Designing an antibody Fv against a DUF7678 domain

A tryptophan just after the target's first residue was the most distinctive feature of this site, lying among β-strands flanked by loops rich in charged side chains. The target was a DUF7678 domain-containing protein, possibly just one domain of it, and the binder was an antibody Fv. Nothing here rests on a binding measurement, and every structure and effect is a prediction.

Target sequence: MWQEGIFTSHNRKVVYLAKVSTEPFEDGIDNGRIFKLGVDVDGEEVISYDRGWEMYPEDKSLEEILDQILERFPA

Starting Fv: VH: EVQLVESGGGLVQPGGSLRLSCAASGFTFSDHRIHWVRQAPGKGLEWVAYINPGTGGTSYADSVKGRFTISADTSKNTAYLQMNSLRAEDTAVYYCAREEKGGLLGLIRMIAYWGQGTLVTVSS VL: DIQMTQSPSSLSASVGDRVTITCRASQSDSDDLAWYQQKPGKAPKLLIYSTSTLQSGVPSRFSGSRSGTDFTLTISSLQPEDFATYYCQQESISGHWTFGQGTKVEIK

Here is the predicted structure of the unmutated complex.
Amino acid sequence: MWQEGIFTSHNRKVVYLAKVSTEPFEDGIDNGRIFKLGVDVDGEEVISYDRGWEMYPEDKSLEEILDQILERFPA
Amino acid sequence: EVQLVESGGGLVQPGGSLRLSCAASGFTFSDHRIHWVRQAPGKGLEWVAYINPGTGGTSYADSVKGRFTISADTSKNTAYLQMNSLRAEDTAVYYCAREEKGGLLGLIRMIAYWGQGTLVTVSS
Amino acid sequence: DIQMTQSPSSLSASVGDRVTITCRASQSDSDDLAWYQQKPGKAPKLLIYSTSTLQSGVPSRFSGSRSGTDFTLTISSLQPEDFATYYCQQESISGHWTFGQGTKVEIK
Repeated sequence: MWQEGIFTSHNRKVVYLAKVSTEPFEDGIDNGRIFKLGVDVDGEEVISYDRGWEMYPEDKSLEEILDQILERFPA
Repeated sequence: EVQLVESGGGLVQPGGSLRLSCAASGFTFSDHRIHWVRQAPGKGLEWVAYINPGTGGTSYADSVKGRFTISADTSKNTAYLQMNSLRAEDTAVYYCAREEKGGLLGLIRMIAYWGQGTLVTVSS
Repeated sequence: DIQMTQSPSSLSASVGDRVTITCRASQSDSDDLAWYQQKPGKAPKLLIYSTSTLQSGVPSRFSGSRSGTDFTLTISSLQPEDFATYYCQQESISGHWTFGQGTKVEIK
């Protein structure tokens, strides 16, 4: 199931699109429910996941953005 | 110009092995997943496997898992399909194909570029 | 994995006819479907992705739509070059790609 959202983090615009399973499983991020994820921050792609990392969040602010997105789809 | 050229098909006995090659040109090889899709004579398309040459990530159809291995050599812009323990039902034209990203945030995946295929015949 | 059933398996039609091909997915929230065309002896050609987005260079007589788990490819006015076999395709949750069994469109 595709889910999209927009929010602000650290005064930057975050746009994401996620494909979310009904139940957590091993191919989800952190064995969770998101198994496809794309994230833009101020128009720049910063996070990409497709049953494995393609673009890993490389700093603390991006890790916080990922955590905010993951919290929207709790296990 | 994006090009994908398969080679290595031929006649092989059941239980035998064969390695297919997919030579790619005209694009950055590590940026795209490469698929193998096969088609038995007179039948429909069947997805076989893909590889992400940039990450090394792979996926296999259940019908070939444990028998086939997909790999890539980024220095040669070439993907390979190692086929072991071949069976009569593996007889098909094998297409190499380049995956595209599209849609919002590039998350929609489809195949727009296909090779012309190489025939594998598994027969006594 | 997603099971996909195309209907009909084959059809006969005349130039100018409106042709409709249906692909039914086994799960209700499968909304990311592609359509491919294949002519004898040739590799498949992408027509439509993401249910309804026309691939570059594909004539506007092709369209895609969805109602629930039923996905439809429509050719509004069949042309001689459209006699081919058509396949739907989706990616399962496990990352496996699944094609429908195909629909052969033949000249009447």

Residues are numbered sequentially along each chain, and binder residues carry the label VH or VL. At the start, VH Leu104, Leu105, Leu107 and Ile108 of CDR-H3 covered a strand surface that included target Trp2, Leu17 and Leu37. VH Arg33, Lys101 and Arg109 faced the acidic pair of target Asp50 and Glu54, while CDR-L3 met target Phe25, Phe35, Lys36 and Arg51. Each step was compared with the baseline, the best design up to that point.

The first step, VL S30D/I93E, was favored by the calculation. In CDR-L1, VL Ser30 had made no steady contact, whereas aspartate lay against target Trp2 and Lys19 and formed a salt bridge with the lysine. In CDR-L3, VL Glu93 kept the isoleucine's contacts with target Phe25 and Phe35 and its backbone hydrogen bond to Arg51, and also reached Ser21. The new charge pair was a plausible source of the gain, although neither mutation was tested alone. Both entered the baseline.

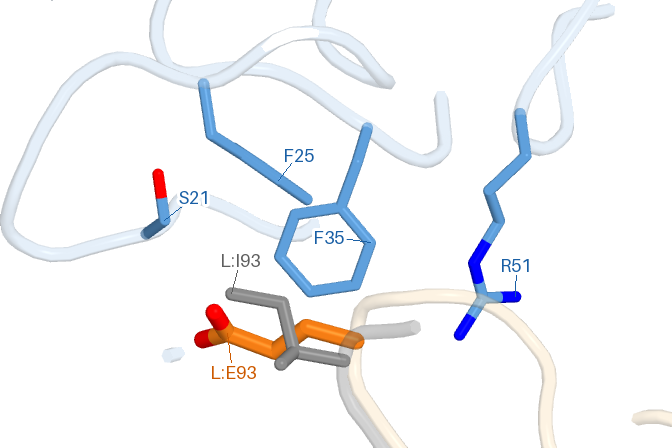
VL I93E near target Ser21, Phe25, Phe35 and Arg51, with the old side chain in gray, the new one in orange and target residues in blue. Dashes in these pictures mark polar contacts in a single prediction; the text counts only contacts that most of the models share.

With VL D29M/E93W, the modelled interaction became much weaker. VL Asp29 had only grazed target Met1, and methionine found no steady partner. VL Trp93 retained target Phe25 and the backbone bond to Arg51 but lost Ser21 and Phe35. Elsewhere, hydrogen bonds from VH Leu107 to target Lys36 and from VL Asp32 to target Trp2 disappeared, as did the packing of VL Asp30 on target Lys19. The bulky indole may have shifted the fit, but the two mutations were not separated, and both were dropped.

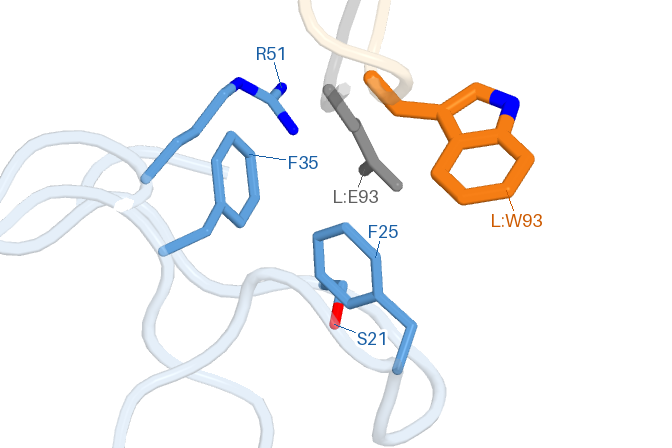
VL E93W with target Ser21, Phe25, Phe35 and Arg51.

VH G57R, in CDR-H2, left the score essentially level. Glycine had no steady contact, while arginine rested against target Arg51 and hydrogen-bonded to its backbone. VL Asp30 meanwhile stopped packing on target Lys19. New contacts thus brought no net gain, and glycine stayed.

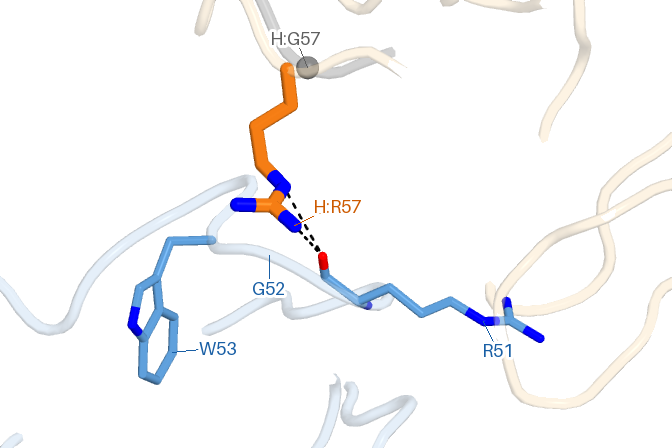
VH G57R beside target Arg51, Gly52 and Trp53.

The predicted effect of VH L104F/VL S92D was neutral. VH Leu104 had touched target Leu17, and phenylalanine extended this contact to Val15. VL Asp92 made the same backbone hydrogen bond to target Arg51 as serine, so its charge gained no partner. The pair was not kept.

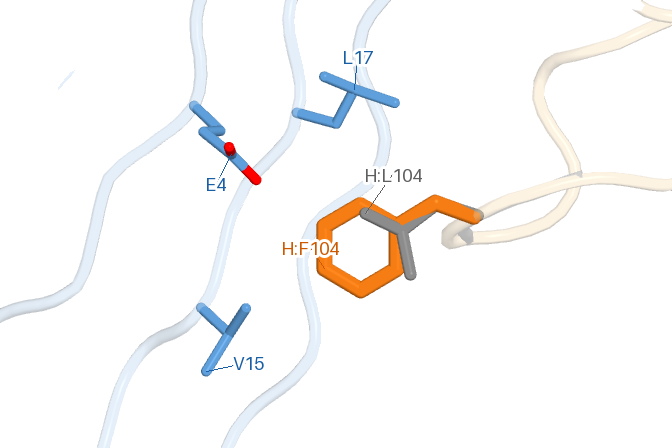
VH L104F with target Glu4, Val15 and Leu17.

VH L104F alone was superior by the score and joined the baseline. The ring again covered both target Val15 and Leu17, probably burying more nonpolar strand surface than leucine could. Comparison with the previous step suggested that VL S92D had cancelled this benefit.

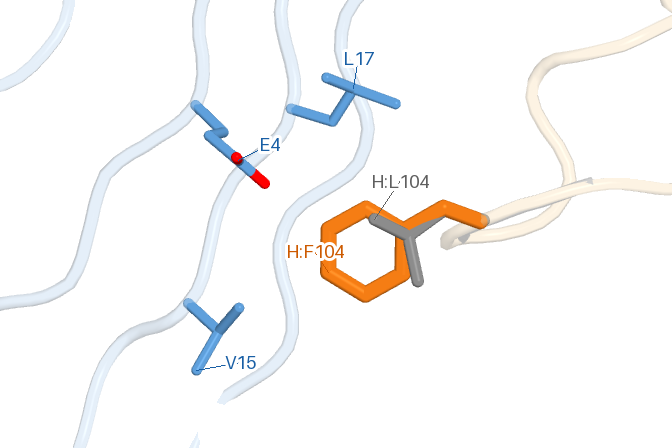
VH L104F beside the target strand residues Glu4, Val15 and Leu17.

The calculation disfavored VH R109N/VL D32W, and neither mutation was retained. VH Arg109 had formed salt bridges with target Asp50 and Glu54, whereas asparagine offered only a hydrogen bond to Asp50. VL Asp32 had hydrogen-bonded to target Trp2 and paired with Lys19, whereas tryptophan simply packed against Trp2 and Leu17. The bridge from VL Asp30 to target Lys19 also broke. Charge pairing had suffered in two regions, and either could have contributed.

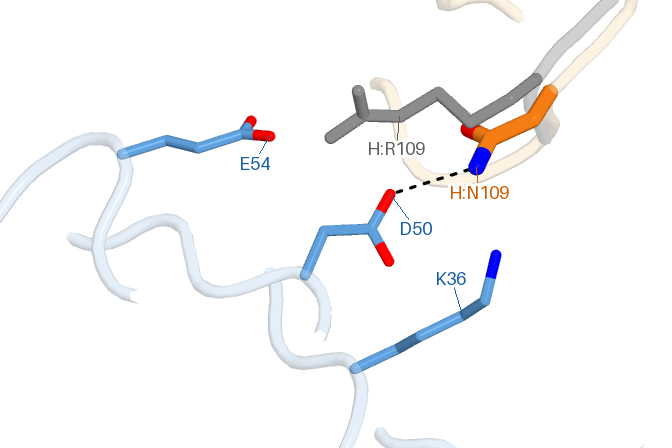
VH R109N with target Lys36, Asp50 and Glu54.

VL T53N, in CDR-L2, made no appreciable difference to the score and was set aside. Neither threonine nor asparagine held a contact with the target. VH Arg33 gained contacts with target Asp50 and Glu54 in this model, but without evident benefit.

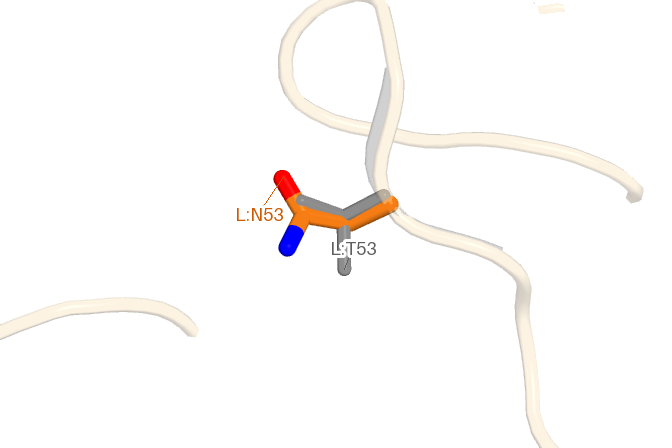
VL T53N, with no target residue close enough to be drawn.

VH G57R, tried on the baseline that now carried VH Phe104, again had a neutral predicted effect. Arginine bonded to the backbone of target Arg51 as before, this time lying against Gly52. Ordering a long, flexible side chain may have cost as much as these contacts returned, and the baseline kept its glycine.

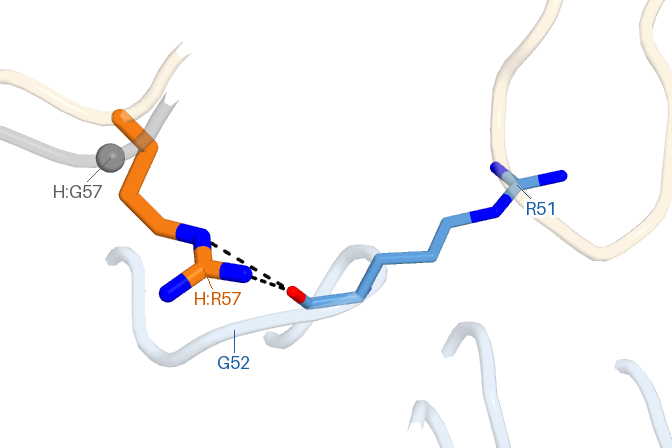
VH G57R next to target Arg51 and Gly52.

VH R109N by itself was inferior by the score and was discarded. A single hydrogen bond to target Asp50 again replaced the salt bridges to Asp50 and Glu54. VH Lys101 picked up a bridge to target Asp50, but VH Glu99 now sat close to that same negative charge. The bond from VH Leu107 to target Lys36 and the contact of VL Glu93 with target Phe25 were also lost. The acidic pair apparently needed a long, positive side chain here.

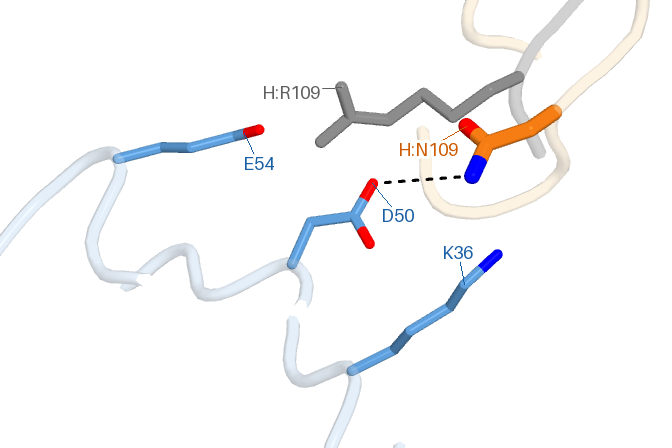
VH R109N facing target Lys36, Asp50 and Glu54.

After VH R33K, in CDR-H1, the modelled interaction was about as strong as before. Lysine preserved the arginine's salt bridge to target Asp50, though it lay near the like charge of Arg51, and VH Glu99 approached target Asp50. This conservative exchange was tolerated but not adopted.

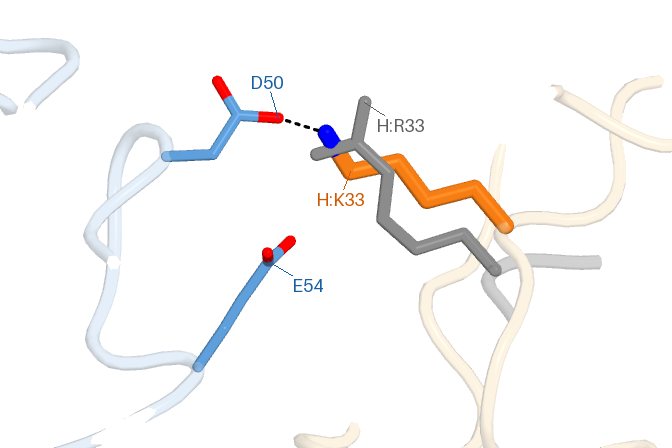
VH R33K with target Asp50 and Glu54.

For VL S94G, in CDR-L3, the predicted effect was negative, so serine remained. It had hydrogen-bonded to target Asp27, while glycine merely brushed Asp27 and Arg51. VH Leu107 also lost its bond to target Lys36, and VL Glu93 its contact with target Phe25. Removing the hydroxyl probably released an anchor, and glycine may have loosened the loop as well.

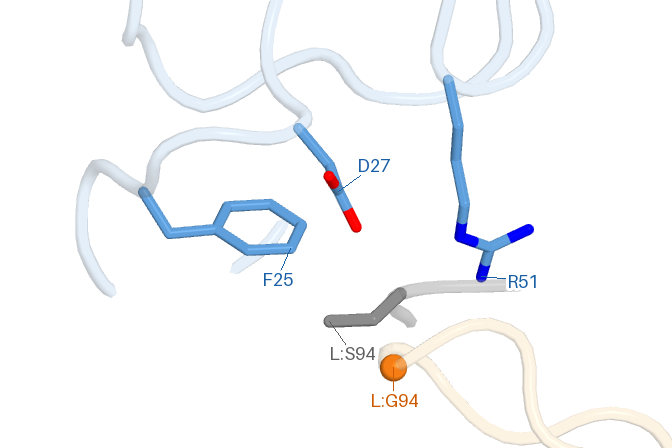
VL S94G near target Phe25, Asp27 and Arg51.

VH R33H scored on a par with the baseline and was not carried forward. Histidine gave up the salt bridge to target Asp50 and packed against Arg51 instead. VH Tyr50 and Glu99 also engaged that target arginine, by packing and by a salt bridge respectively, perhaps compensating. The bond from VH Leu107 to target Lys36 vanished here too, so its loss did not always mean a poorer outcome.

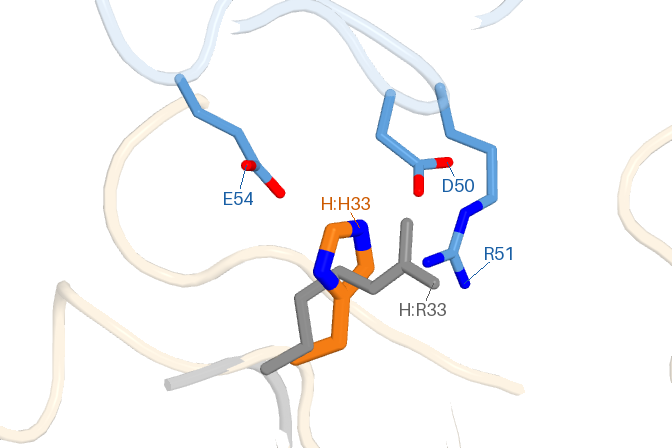
VH R33H among target Asp50, Arg51 and Glu54.

VH F104S weakened the modelled interaction and was rejected. Where phenylalanine had covered target Val15 and Leu17, the small, polar serine scarcely reached Leu17. Both serine and leucine had therefore fared worse than phenylalanine, consistent with a position that rewarded hydrophobic coverage.

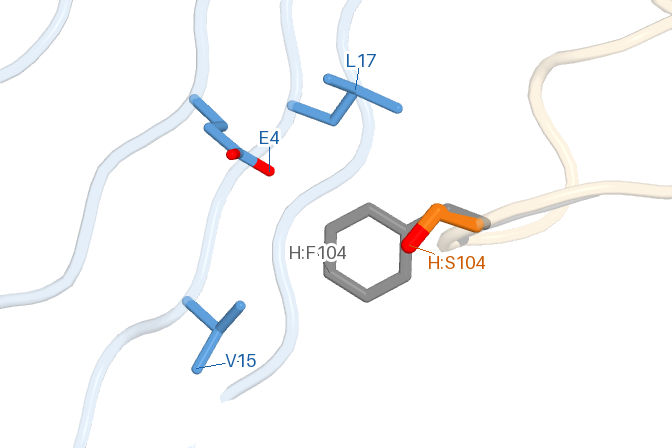
VH F104S with target Glu4, Val15 and Leu17.

VH H32Y/VL S92D was disfavored by the calculation and left out. Neither histidine nor tyrosine at VH position 32, in CDR-H1, made a steady contact, and VL Asp92 only preserved the backbone bond to target Arg51. VH Arg33 gained a bond to the backbone of target Asp50, while VL Glu93 lost target Phe25. The contacts explained little, though the outcome fitted the earlier suspicion about VL S92D.

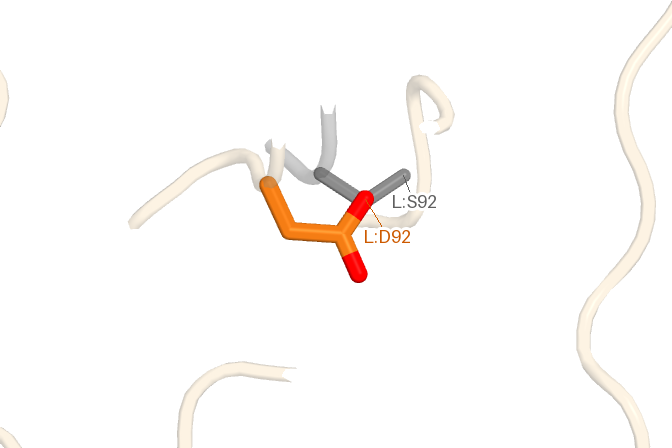
VL S92D, with no target residue near enough to be shown.

VL D29E, in CDR-L1, had no clear predicted effect. Aspartate had made only glancing contact with target Met1, and the longer glutamate held none steadily. The position seemed peripheral, and the baseline stood.

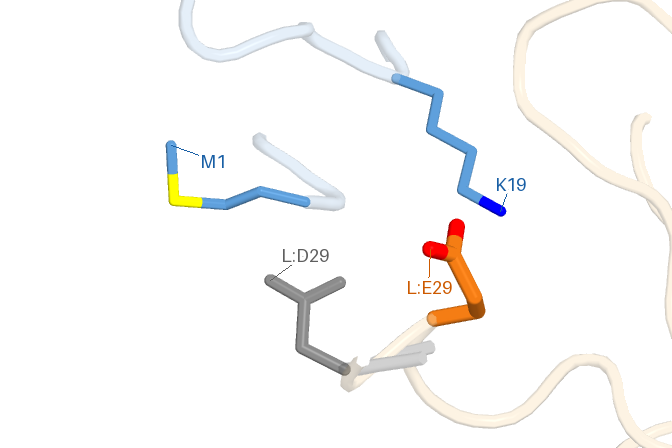
VL D29E near target Met1 and Lys19.

The best design overall carried VH L104F and VL S30D/I93E. It was far superior to the start by the score, with moderate confidence in its predicted interface.

Final Fv: VH: EVQLVESGGGLVQPGGSLRLSCAASGFTFSDHRIHWVRQAPGKGLEWVAYINPGTGGTSYADSVKGRFTISADTSKNTAYLQMNSLRAEDTAVYYCAREEKGGFLGLIRMIAYWGQGTLVTVSS VL: DIQMTQSPSSLSASVGDRVTITCRASQSDDDDLAWYQQKPGKAPKLLIYSTSTLQSGVPSRFSGSRSGTDFTLTISSLQPEDFATYYCQQESESGHWTFGQGTKVEIK

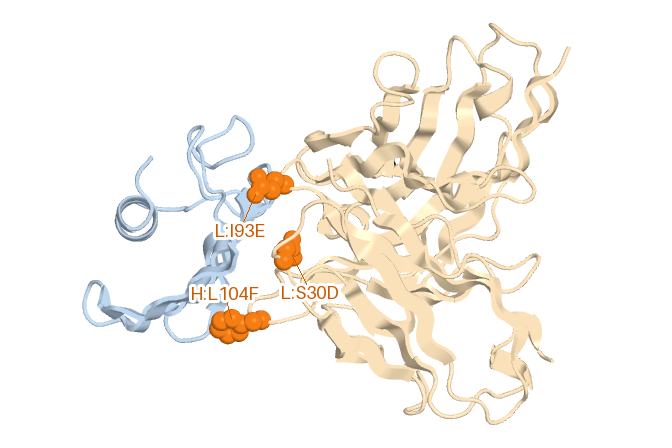
The whole final complex, with the target in pale blue, the binder in pale orange and the side chains that differ from the start as orange spheres.

The predictions favored a hydrophobic CDR-H3 over the target's strands, with an aromatic ring at VH 104 covering target Val15 and Leu17. VH Leu105, Leu107 and Ile108 completed that core but were never varied. Around it, the preferred design matched charges, with VH Arg109 and Lys101 at the acidic patch of target Asp50 and Glu54, VL Asp30 and Asp32 at target Lys19, and the untested VL Glu91 at target Lys36 and Arg51. It also kept VL Glu93 against target Phe25 and Phe35, and a hydroxyl at VL 94 for target Asp27. VH 33, VH 57 and VL 53 accepted the alternatives tried without gain. The calculations argued against serine at VH 104, asparagine at VH 109 and glycine at VL 94, and, less certainly because they came with other mutations, against aspartate at VL 92 and tryptophan at VL 32 or 93.